# Designing a minibinder against a MORN repeat variant

The target is a MORN repeat variant from Mobiluncus mulieris.

Target sequence: MSSKWPNGIPTKKTVKQAETVLTVFFYPTGGLWRKEYRNKNGELHRTDGPALVVWHPNNQVWLHKYYFHGNLHREGGPAIIEYDENGSLERSEYYRHGCVVDPPETAMFVA

Starting binder sequence: NKELKELVAKIFTEAMSKRFNRPGNLSGSQEKALKKIEKHSEKGRAFAEALKEAKKTGSENAADKFPAALDDLMAELEAQ

Predicted structure:
Amino acid sequence: MSSKWPNGIPTKKTVKQAETVLTVFFYPTGGLWRKEYRNKNGELHRTDGPALVVWHPNNQVWLHKYYFHGNLHREGGPAIIEYDENGSLERSEYYRHGCVVDPPETAMFVA
Amino acid sequence: NKELKELVAKIFTEAMSKRFNRPGNLSGSQEKALKKIEKHSEKGRAFAEALKEAKKTGSENAADKFPAALDDLMAELEAQ
């Protein structure tokens, strides 16, 4: 049984998917706070998108992190992407197999 | 323990706001809420320490590392 905020909104819920378990966490307001995709070993993991997504309280995306079997990893883009409450990019970092790497070319876009 | 859940919900919501990530000290009301949470249990202390660290280091800790401490504390409070 998952915990509830004082107003009865669940703090989280879990959804089984094909190769991952998705846990969705909620703010006390009921808005989405975060999503975590994990493999059978409980490691953050997803192949078709970020394994960790976090939102600001205003429903704007705050953070994407890409993981492959527990390691920060993304081919074709940054593995960590952080945005401010207005949607402006604040941070991006590239990882391969858990190790930070240089960007392939300087990126100048919002992911 | 509904009263403590309300304090946690309040300070958690404040911790996710942009104002919390600005450099500076915790407010007096935030410190009072954290002291009540700290005194409650070891998980309350862990939550308060995680929140203070998030204040020092900014949005990544608030967004990434803070949730385990929150989840543990809320599960404890639900069982009580």

Every structure and binding outcome described here is computed rather than measured.

## Aspartate 64 to tryptophan, methionine 74 to asparagine

Swap in these mutations and the design ends up a weaker predicted binder than the start, which remains the current lead. Both sit in helix 4. Binder Asp64 forms a salt bridge with target Lys65, whereas tryptophan only grazes target Leu63. Binder Met74 rests against target Trp5 and Thr11, which the shorter, polar asparagine scarcely reaches. Either loss could be responsible.

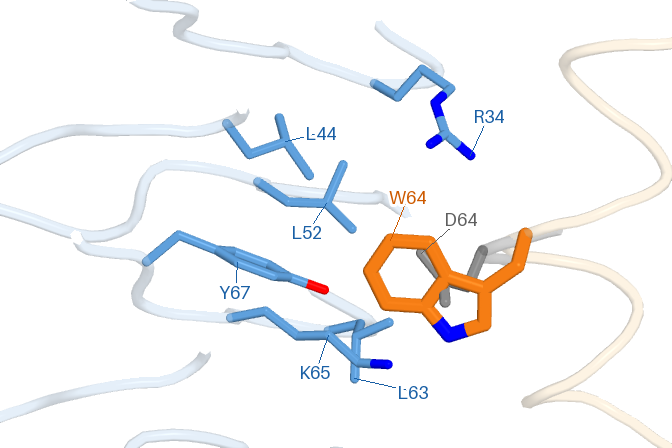
Aspartate 64 to tryptophan, with the old side chain in gray, the new one in orange, and target residues including Leu63 and Lys65 in blue. Here and below, any dashes link polar atoms that lie close in one sampled model; the text counts only contacts that most of the models share.

## Glutamate 60 to aspartate, glutamate 78 to aspartate

For this variant, we'd expect binding on par with the current lead's, and neither mutation is kept. Both helix 4 side chains shorten but stay negative. Binder Asp60 preserves the salt bridge to target Arg91 and takes over target Lys65 from binder Asp64. Binder Asp78 still hydrogen-bonds to the backbone of target Lys4 and adds a bond to target Ser3. Much the same chemistry appears to do much the same job.

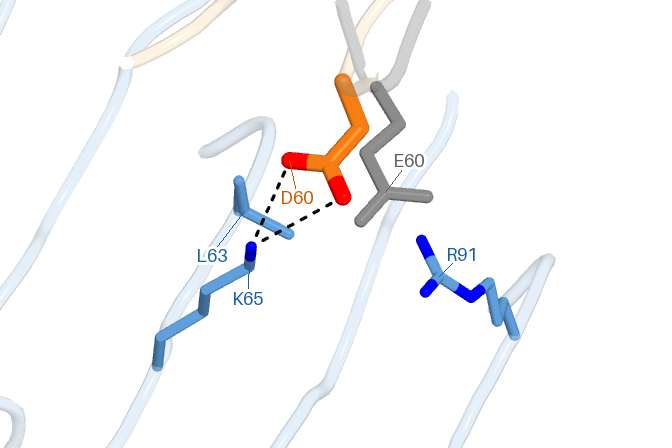
Glutamate 60 to aspartate, beside target Leu63, Lys65 and Arg91.

## Serine 59 to tyrosine, glutamate 78 to leucine

Carrying these mutations, the modelled complex appears less stable than the current lead. Binder Ser59, in a loop, has no lasting partner, while tyrosine reaches target Trp33, Arg34, Val54 and Trp62. Binder Leu78 meets target Met1 but gives up the hydrogen bond to the target's Lys4 backbone, and binder Asp64 loses its salt bridge. The polar losses may outweigh the added contact.

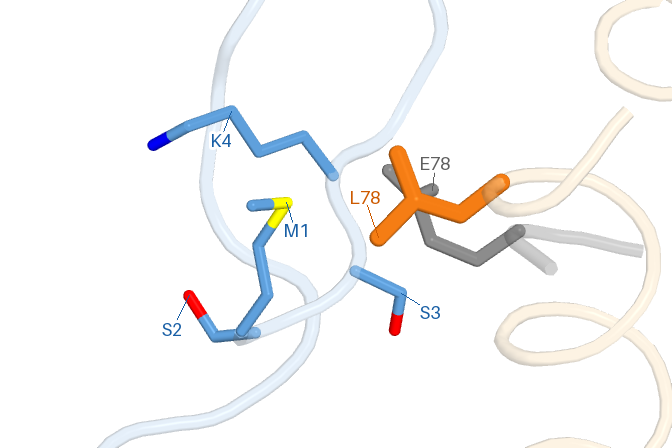
Glutamate 78 to leucine, beside target Met1, Ser2, Ser3 and Lys4.

## Phenylalanine 20 to proline, aspartate 71 to serine

This pair is predicted to be favorable for binding, and the variant becomes the current lead. Binder Phe20, in a loop, makes no sustained contact. In the variant the binder repositions, and Pro20 lies against target Val54, Trp55, His56 and Trp62, its backbone hydrogen-bonded to target Trp33. Proline restricts the backbone and may shape the loop to fit this largely aromatic patch. In helix 4, Ser71 still touches target Lys12 but lacks aspartate's salt bridge.

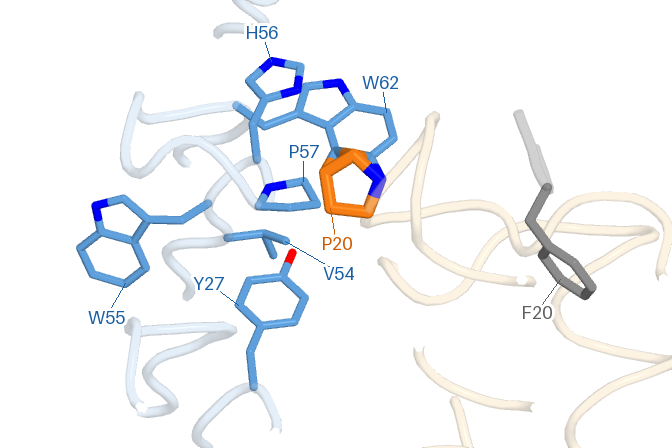
Phenylalanine 20 to proline, with the old binder laid onto the new pose, near target Val54, Trp55, His56 and Trp62.

## Asparagine 21 to threonine, serine 71 to aspartate

As long as both mutations are included, the binder is expected to underperform the current lead. Binder Asp71 restores the salt bridge to target Lys12. However, Thr21 loses asparagine's contact with target Trp62, and neighboring Pro20 lets go of target Trp33, Val54 and Trp55. The branched threonine may disturb the loop at a cost the salt bridge cannot repay.

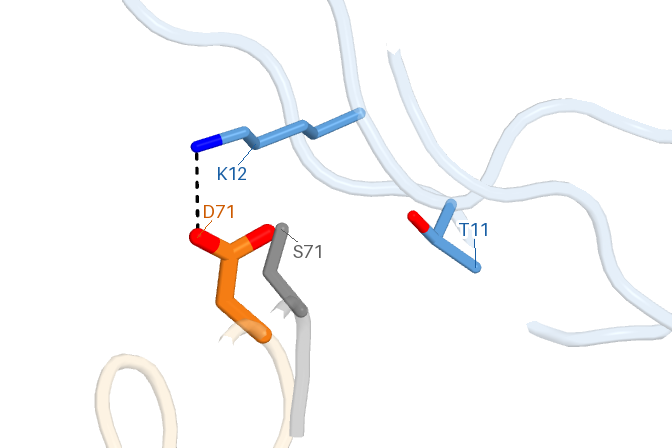
Serine 71 to aspartate, beside target Thr11 and Lys12.

## Proline 67 to leucine, glutamate 78 to asparagine

Swap in this pair and the design ends up a stronger predicted binder, so both mutations join the current lead. Binder Leu67 covers target Phe25, Trp33 and Arg34 just as proline does, but leucine generally suits a helix better and may fill this spot more fully. Binder Glu78 by now only brushes target Lys4, whereas Asn78 hydrogen-bonds to the backbone of target Ser2 and Lys4. Either mutation could supply the gain.

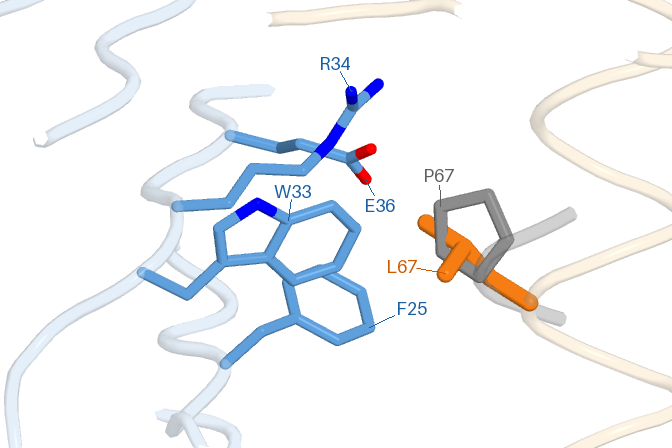
Proline 67 to leucine, beside target Phe25, Trp33, Arg34 and Glu36.

## Proline 20 to phenylalanine, leucine 67 to proline

For this variant, we'd expect binding to be much weaker than the current lead's. Binder Pro67 keeps leucine's partners, but Phe20 abandons target Val54, Trp62, Leu63 and Glu82. The binder shifts, and its Asn21 and Glu60 both lose their bonds to target Arg34. The contacts point toward the loop, although the paired mutations cannot be separated here.

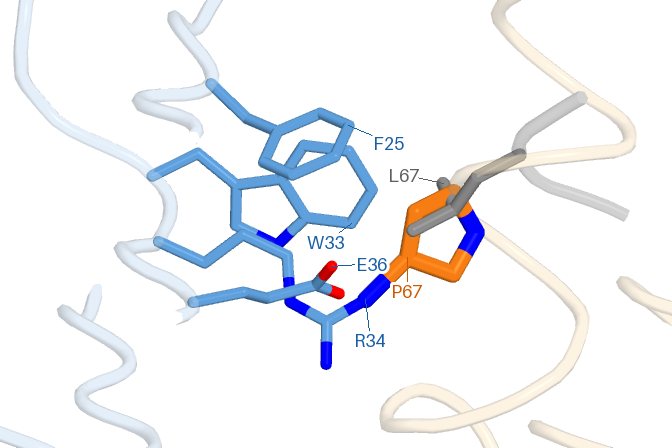
Leucine 67 to proline, beside target Phe25, Trp33, Arg34 and Glu36.

## Leucine 67 to methionine, serine 71 to lysine

Carrying these mutations, the computed complex appears far less stable than the current lead. Binder Met67 retains target Phe25 and Trp33 but not Arg34, which also loses its salt bridge to binder Glu60. The backbone hydrogen bond from binder position 71 to target Ser3 disappears too. A long, positive lysine may be poorly suited to a site near target Lys12.

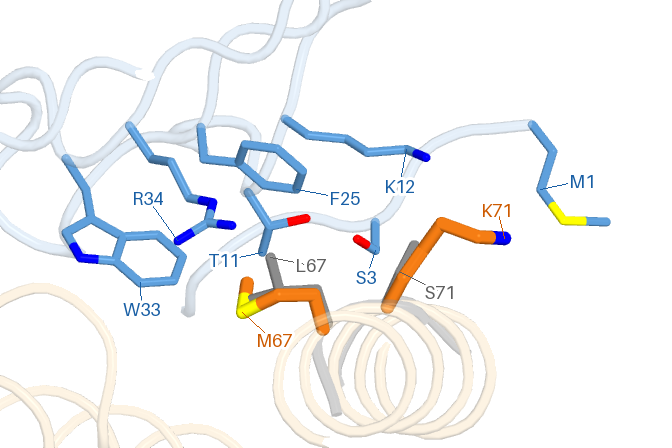
Leucine 67 to methionine and serine 71 to lysine, with target residues including Ser3, Lys12, Phe25, Trp33 and Arg34.

## Phenylalanine 12 to tyrosine, alanine 75 to methionine

This pair is predicted to be strongly unfavorable for binding. Binder Phe12, in helix 1, nestles among target Trp5, Pro28 and Trp33, and tyrosine loses the Pro28 contact. In helix 4, Met75 adds target Ser2 to alanine's contact with Ser3, but adjacent Met74 slips off target Ser3 and Thr11. A hydroxyl in a nonpolar site, or extra bulk beside Met74, could spoil the fit.

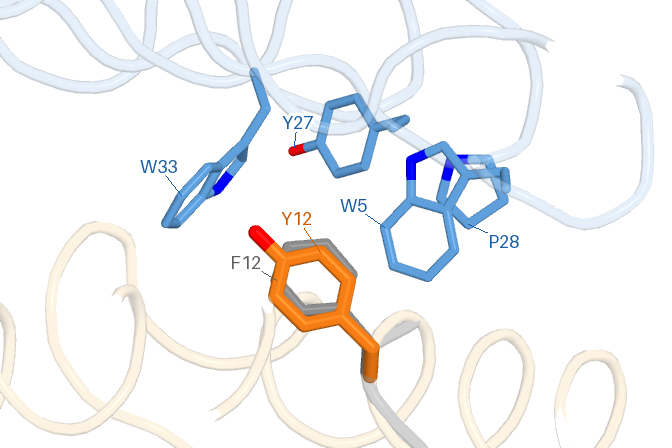
Phenylalanine 12 to tyrosine, among target Trp5, Tyr27, Pro28 and Trp33.

## Lysine 18 to isoleucine, methionine 74 to asparagine

With both mutations included, the binder is expected to fall far short of the current lead. Binder loop position 18 only skims target Trp62 with either side chain. Asn74, however, loses methionine's whole footing on target Ser3, Trp5 and Thr11. The binder moves, and its Pro20 leaves target Val54, Leu63 and Glu82. Lost nonpolar packing at position 74 is the likelier cause.

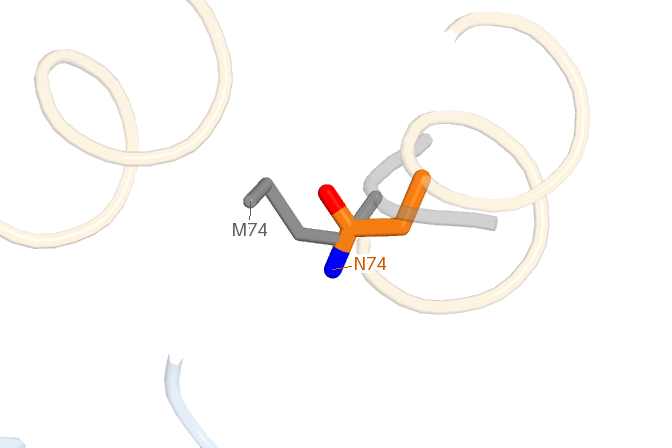
Methionine 74 to asparagine, with the old binder laid onto the new pose and no target residue near enough to draw.

## Asparagine 21 to glutamine, alanine 79 to methionine

Swap in these mutations and predicted binding ends up much like that of the current lead, which stays in place. Binder Gln21 trades a hydrogen bond to target Arg34 for one to Lys65, keeping target Leu63 and adding Leu52. Near the end of helix 4, Met79 loses alanine's contact with target Met1. The loop seems to tolerate a longer amide that finds another partner.

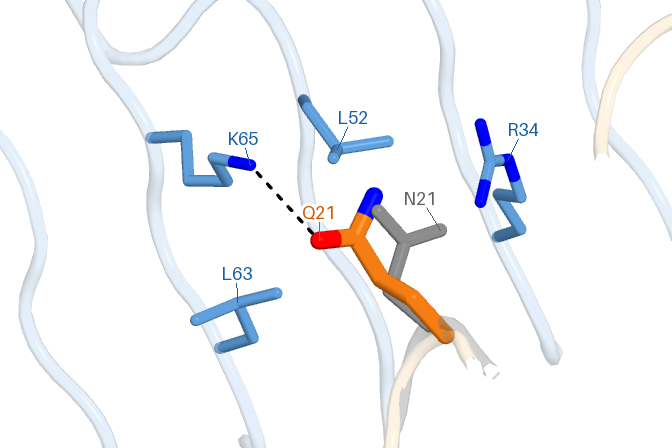
Asparagine 21 to glutamine, beside target Arg34, Leu52, Leu63 and Lys65.

## Phenylalanine 12 to threonine, leucine 70 to phenylalanine

For this variant, we'd expect far weaker binding than the current lead's. The binder cannot be placed reliably, so its new contacts are unknown. In the current lead, Phe12 and helix 4's Leu70 both lean on target Trp5. Threonine removes a broad nonpolar ring, while phenylalanine at position 70 may crowd the same site.

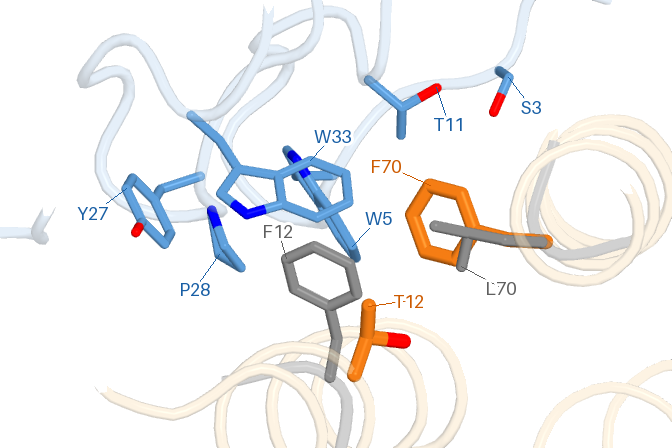
Phenylalanine 12 to threonine and leucine 70 to phenylalanine, laid onto the earlier design's pose, near target Trp5, Pro28 and Trp33.

## Asparagine 78 to methionine

Carrying this single mutation, the modelled complex appears far less stable than the current lead. Binder Asn78 hydrogen-bonds to the backbone of target Ser2 and Lys4, and methionine has no amide to do the same. The variant's placement is uncertain, but the result suggests that this position needs a polar side chain to hold the target's N-terminal segment.

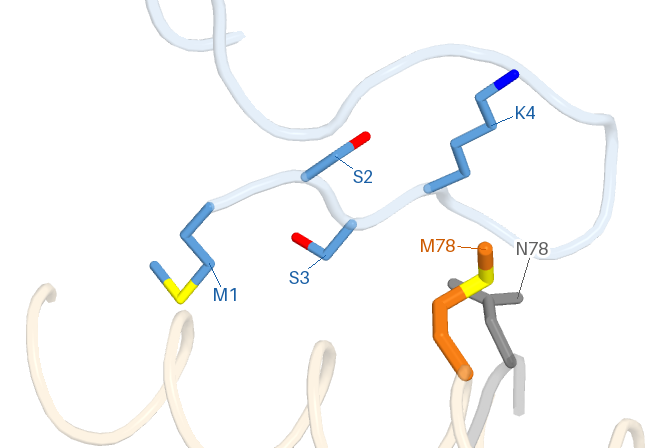
Asparagine 78 to methionine, with target Met1, Ser2, Ser3 and Lys4.

## Proline 20 to phenylalanine

On its own, this mutation is predicted to be strongly unfavorable for binding. Binder Phe20 again fails to settle where proline meets target Val54, Trp62, Leu63 and Glu82. The binder reorients, and its Asn21 loses target Arg34 and Leu63. This isolates the value of Pro20, and suggests that loop shape matters more here than a large hydrophobic side chain.

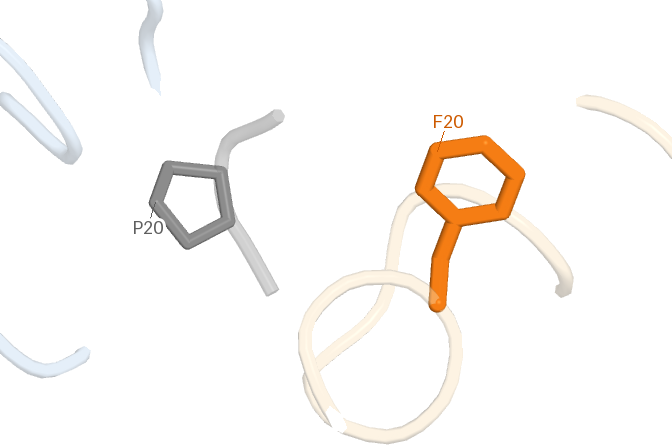
Proline 20 to phenylalanine, with the old binder laid onto the new pose and no target residue within drawing range.

## Alanine 9 to phenylalanine, threonine 13 to leucine

As long as these helix 1 mutations are included, the binder is expected to trail the current lead by a wide margin. Binder Ala9 fits against target Trp5, Pro6 and Pro28, while Thr13 lies just at the edge of that Pro28. No dependable arrangement emerges for the variant. Larger side chains plausibly keep the helix from approaching closely.

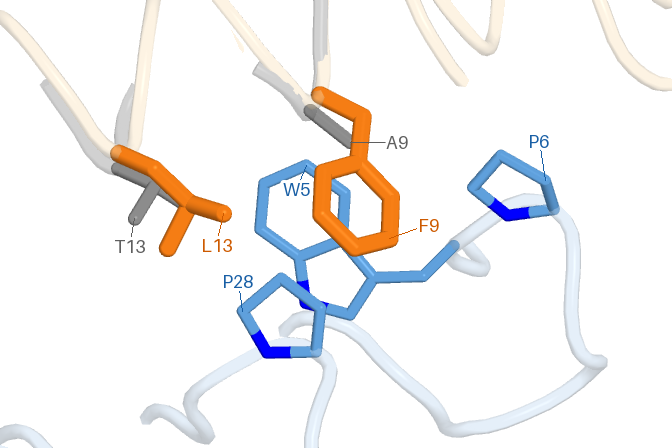
Alanine 9 to phenylalanine and threonine 13 to leucine, with target Trp5, Pro6 and Pro28.

## Methionine 16 to isoleucine

Swap in isoleucine and the design ends up a stronger predicted binder, becoming the current lead. Binder Met16, in helix 1, contacts target Trp33, while Ile16 spans target Trp33 and Tyr27. Its compact, branched shape probably fits these aromatic rings better than flexible methionine does. Elsewhere, binder Glu60 gains packing against target Tyr67.

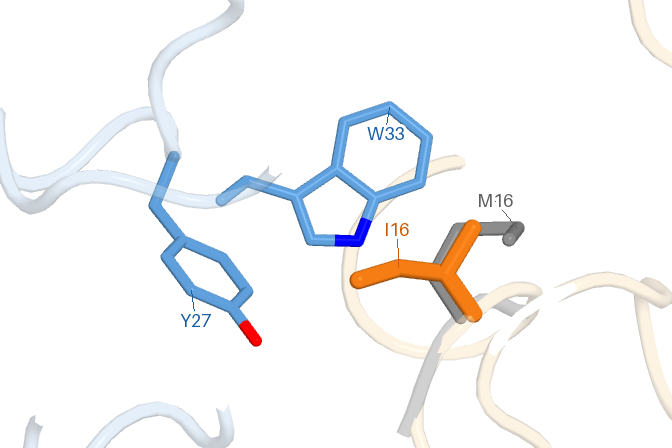
Methionine 16 to isoleucine, beside target Tyr27 and Trp33.

## Alanine 9 to leucine, phenylalanine 12 to leucine

For this variant, we'd expect binding to be much weaker than the current lead's. Binder Ala9 and Phe12 share target Trp5 and Pro28, and the variant's pose is too uncertain to show what replaces those contacts. Both positions remain nonpolar, so shape is the likely problem: too much bulk at 9, no flat ring at 12, or both.

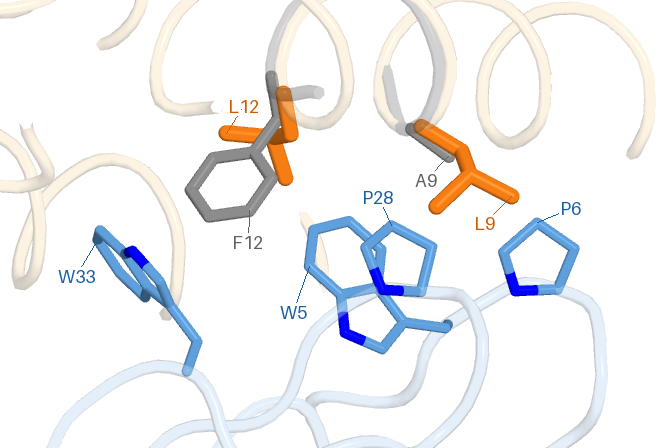
Alanine 9 to leucine and phenylalanine 12 to leucine, laid onto the earlier design's pose, near target Trp5, Pro6, Pro28 and Trp33.

## Glutamate 60 to threonine, methionine 74 to leucine

This pair is predicted to be unfavorable for binding, and the current lead stands. Binder Glu60 forms salt bridges with target Arg34 and Lys65 and a hydrogen bond with target Tyr67, all lost with the short, neutral threonine. Binder Leu74 keeps target Trp5 but lacks methionine's reach to target Ser3 and Thr11. Lost charge and lost reach may both contribute.

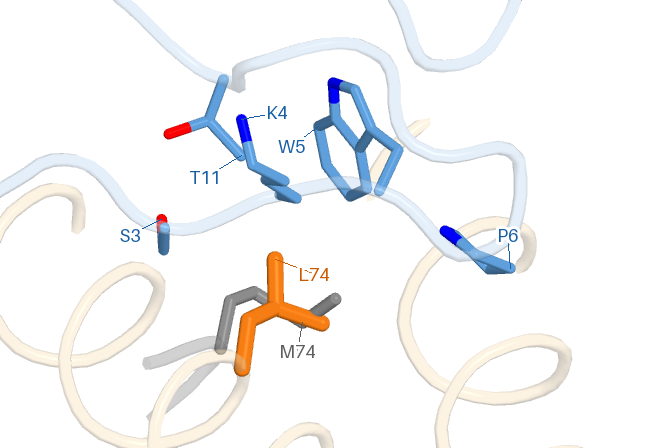
Methionine 74 to leucine, with target residues including Ser3, Trp5 and Thr11.

## The final design and what the target favors

The best design overall carries methionine 16 to isoleucine, phenylalanine 20 to proline, proline 67 to leucine, aspartate 71 to serine and glutamate 78 to asparagine. It is predicted to bind far better than the start, with a confidently modelled interface.

Final binder sequence: NKELKELVAKIFTEAISKRPNRPGNLSGSQEKALKKIEKHSEKGRAFAEALKEAKKTGSENAADKFLAALSDLMAELNAQ

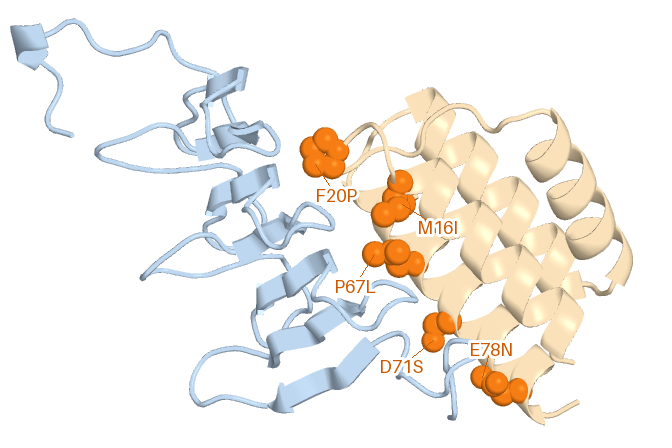
The final complex, with the target in pale blue, the binder in pale orange, and side chains that differ from the start as orange spheres.

The predictions favor a closely fitted nonpolar face over target Trp5, Tyr27, Pro28 and Trp33. Binder helix 1 supplies a small alanine at 9, a phenylalanine ring at 12 and a branched isoleucine at 16. In the following loop, they favor proline at 20, against target Val54 and Trp62, and an amide side chain at 21.

Along binder helix 4, the preferred set is an acidic residue at 60, leucine at 67 and 70, serine at 71, a long nonpolar methionine at 74, and a side chain at 78 that can hydrogen-bond to the target's N-terminal backbone. Single mutations support the choices at 16, 20 and 78, while the rest are inferred from pairs.

The predictions argue against phenylalanine at binder position 20 and nonpolar residues at 78. More tentatively, they discourage extra bulk at 9 or 75, replacing the phenylalanine at 12, lysine at 71 and shorter side chains at 74.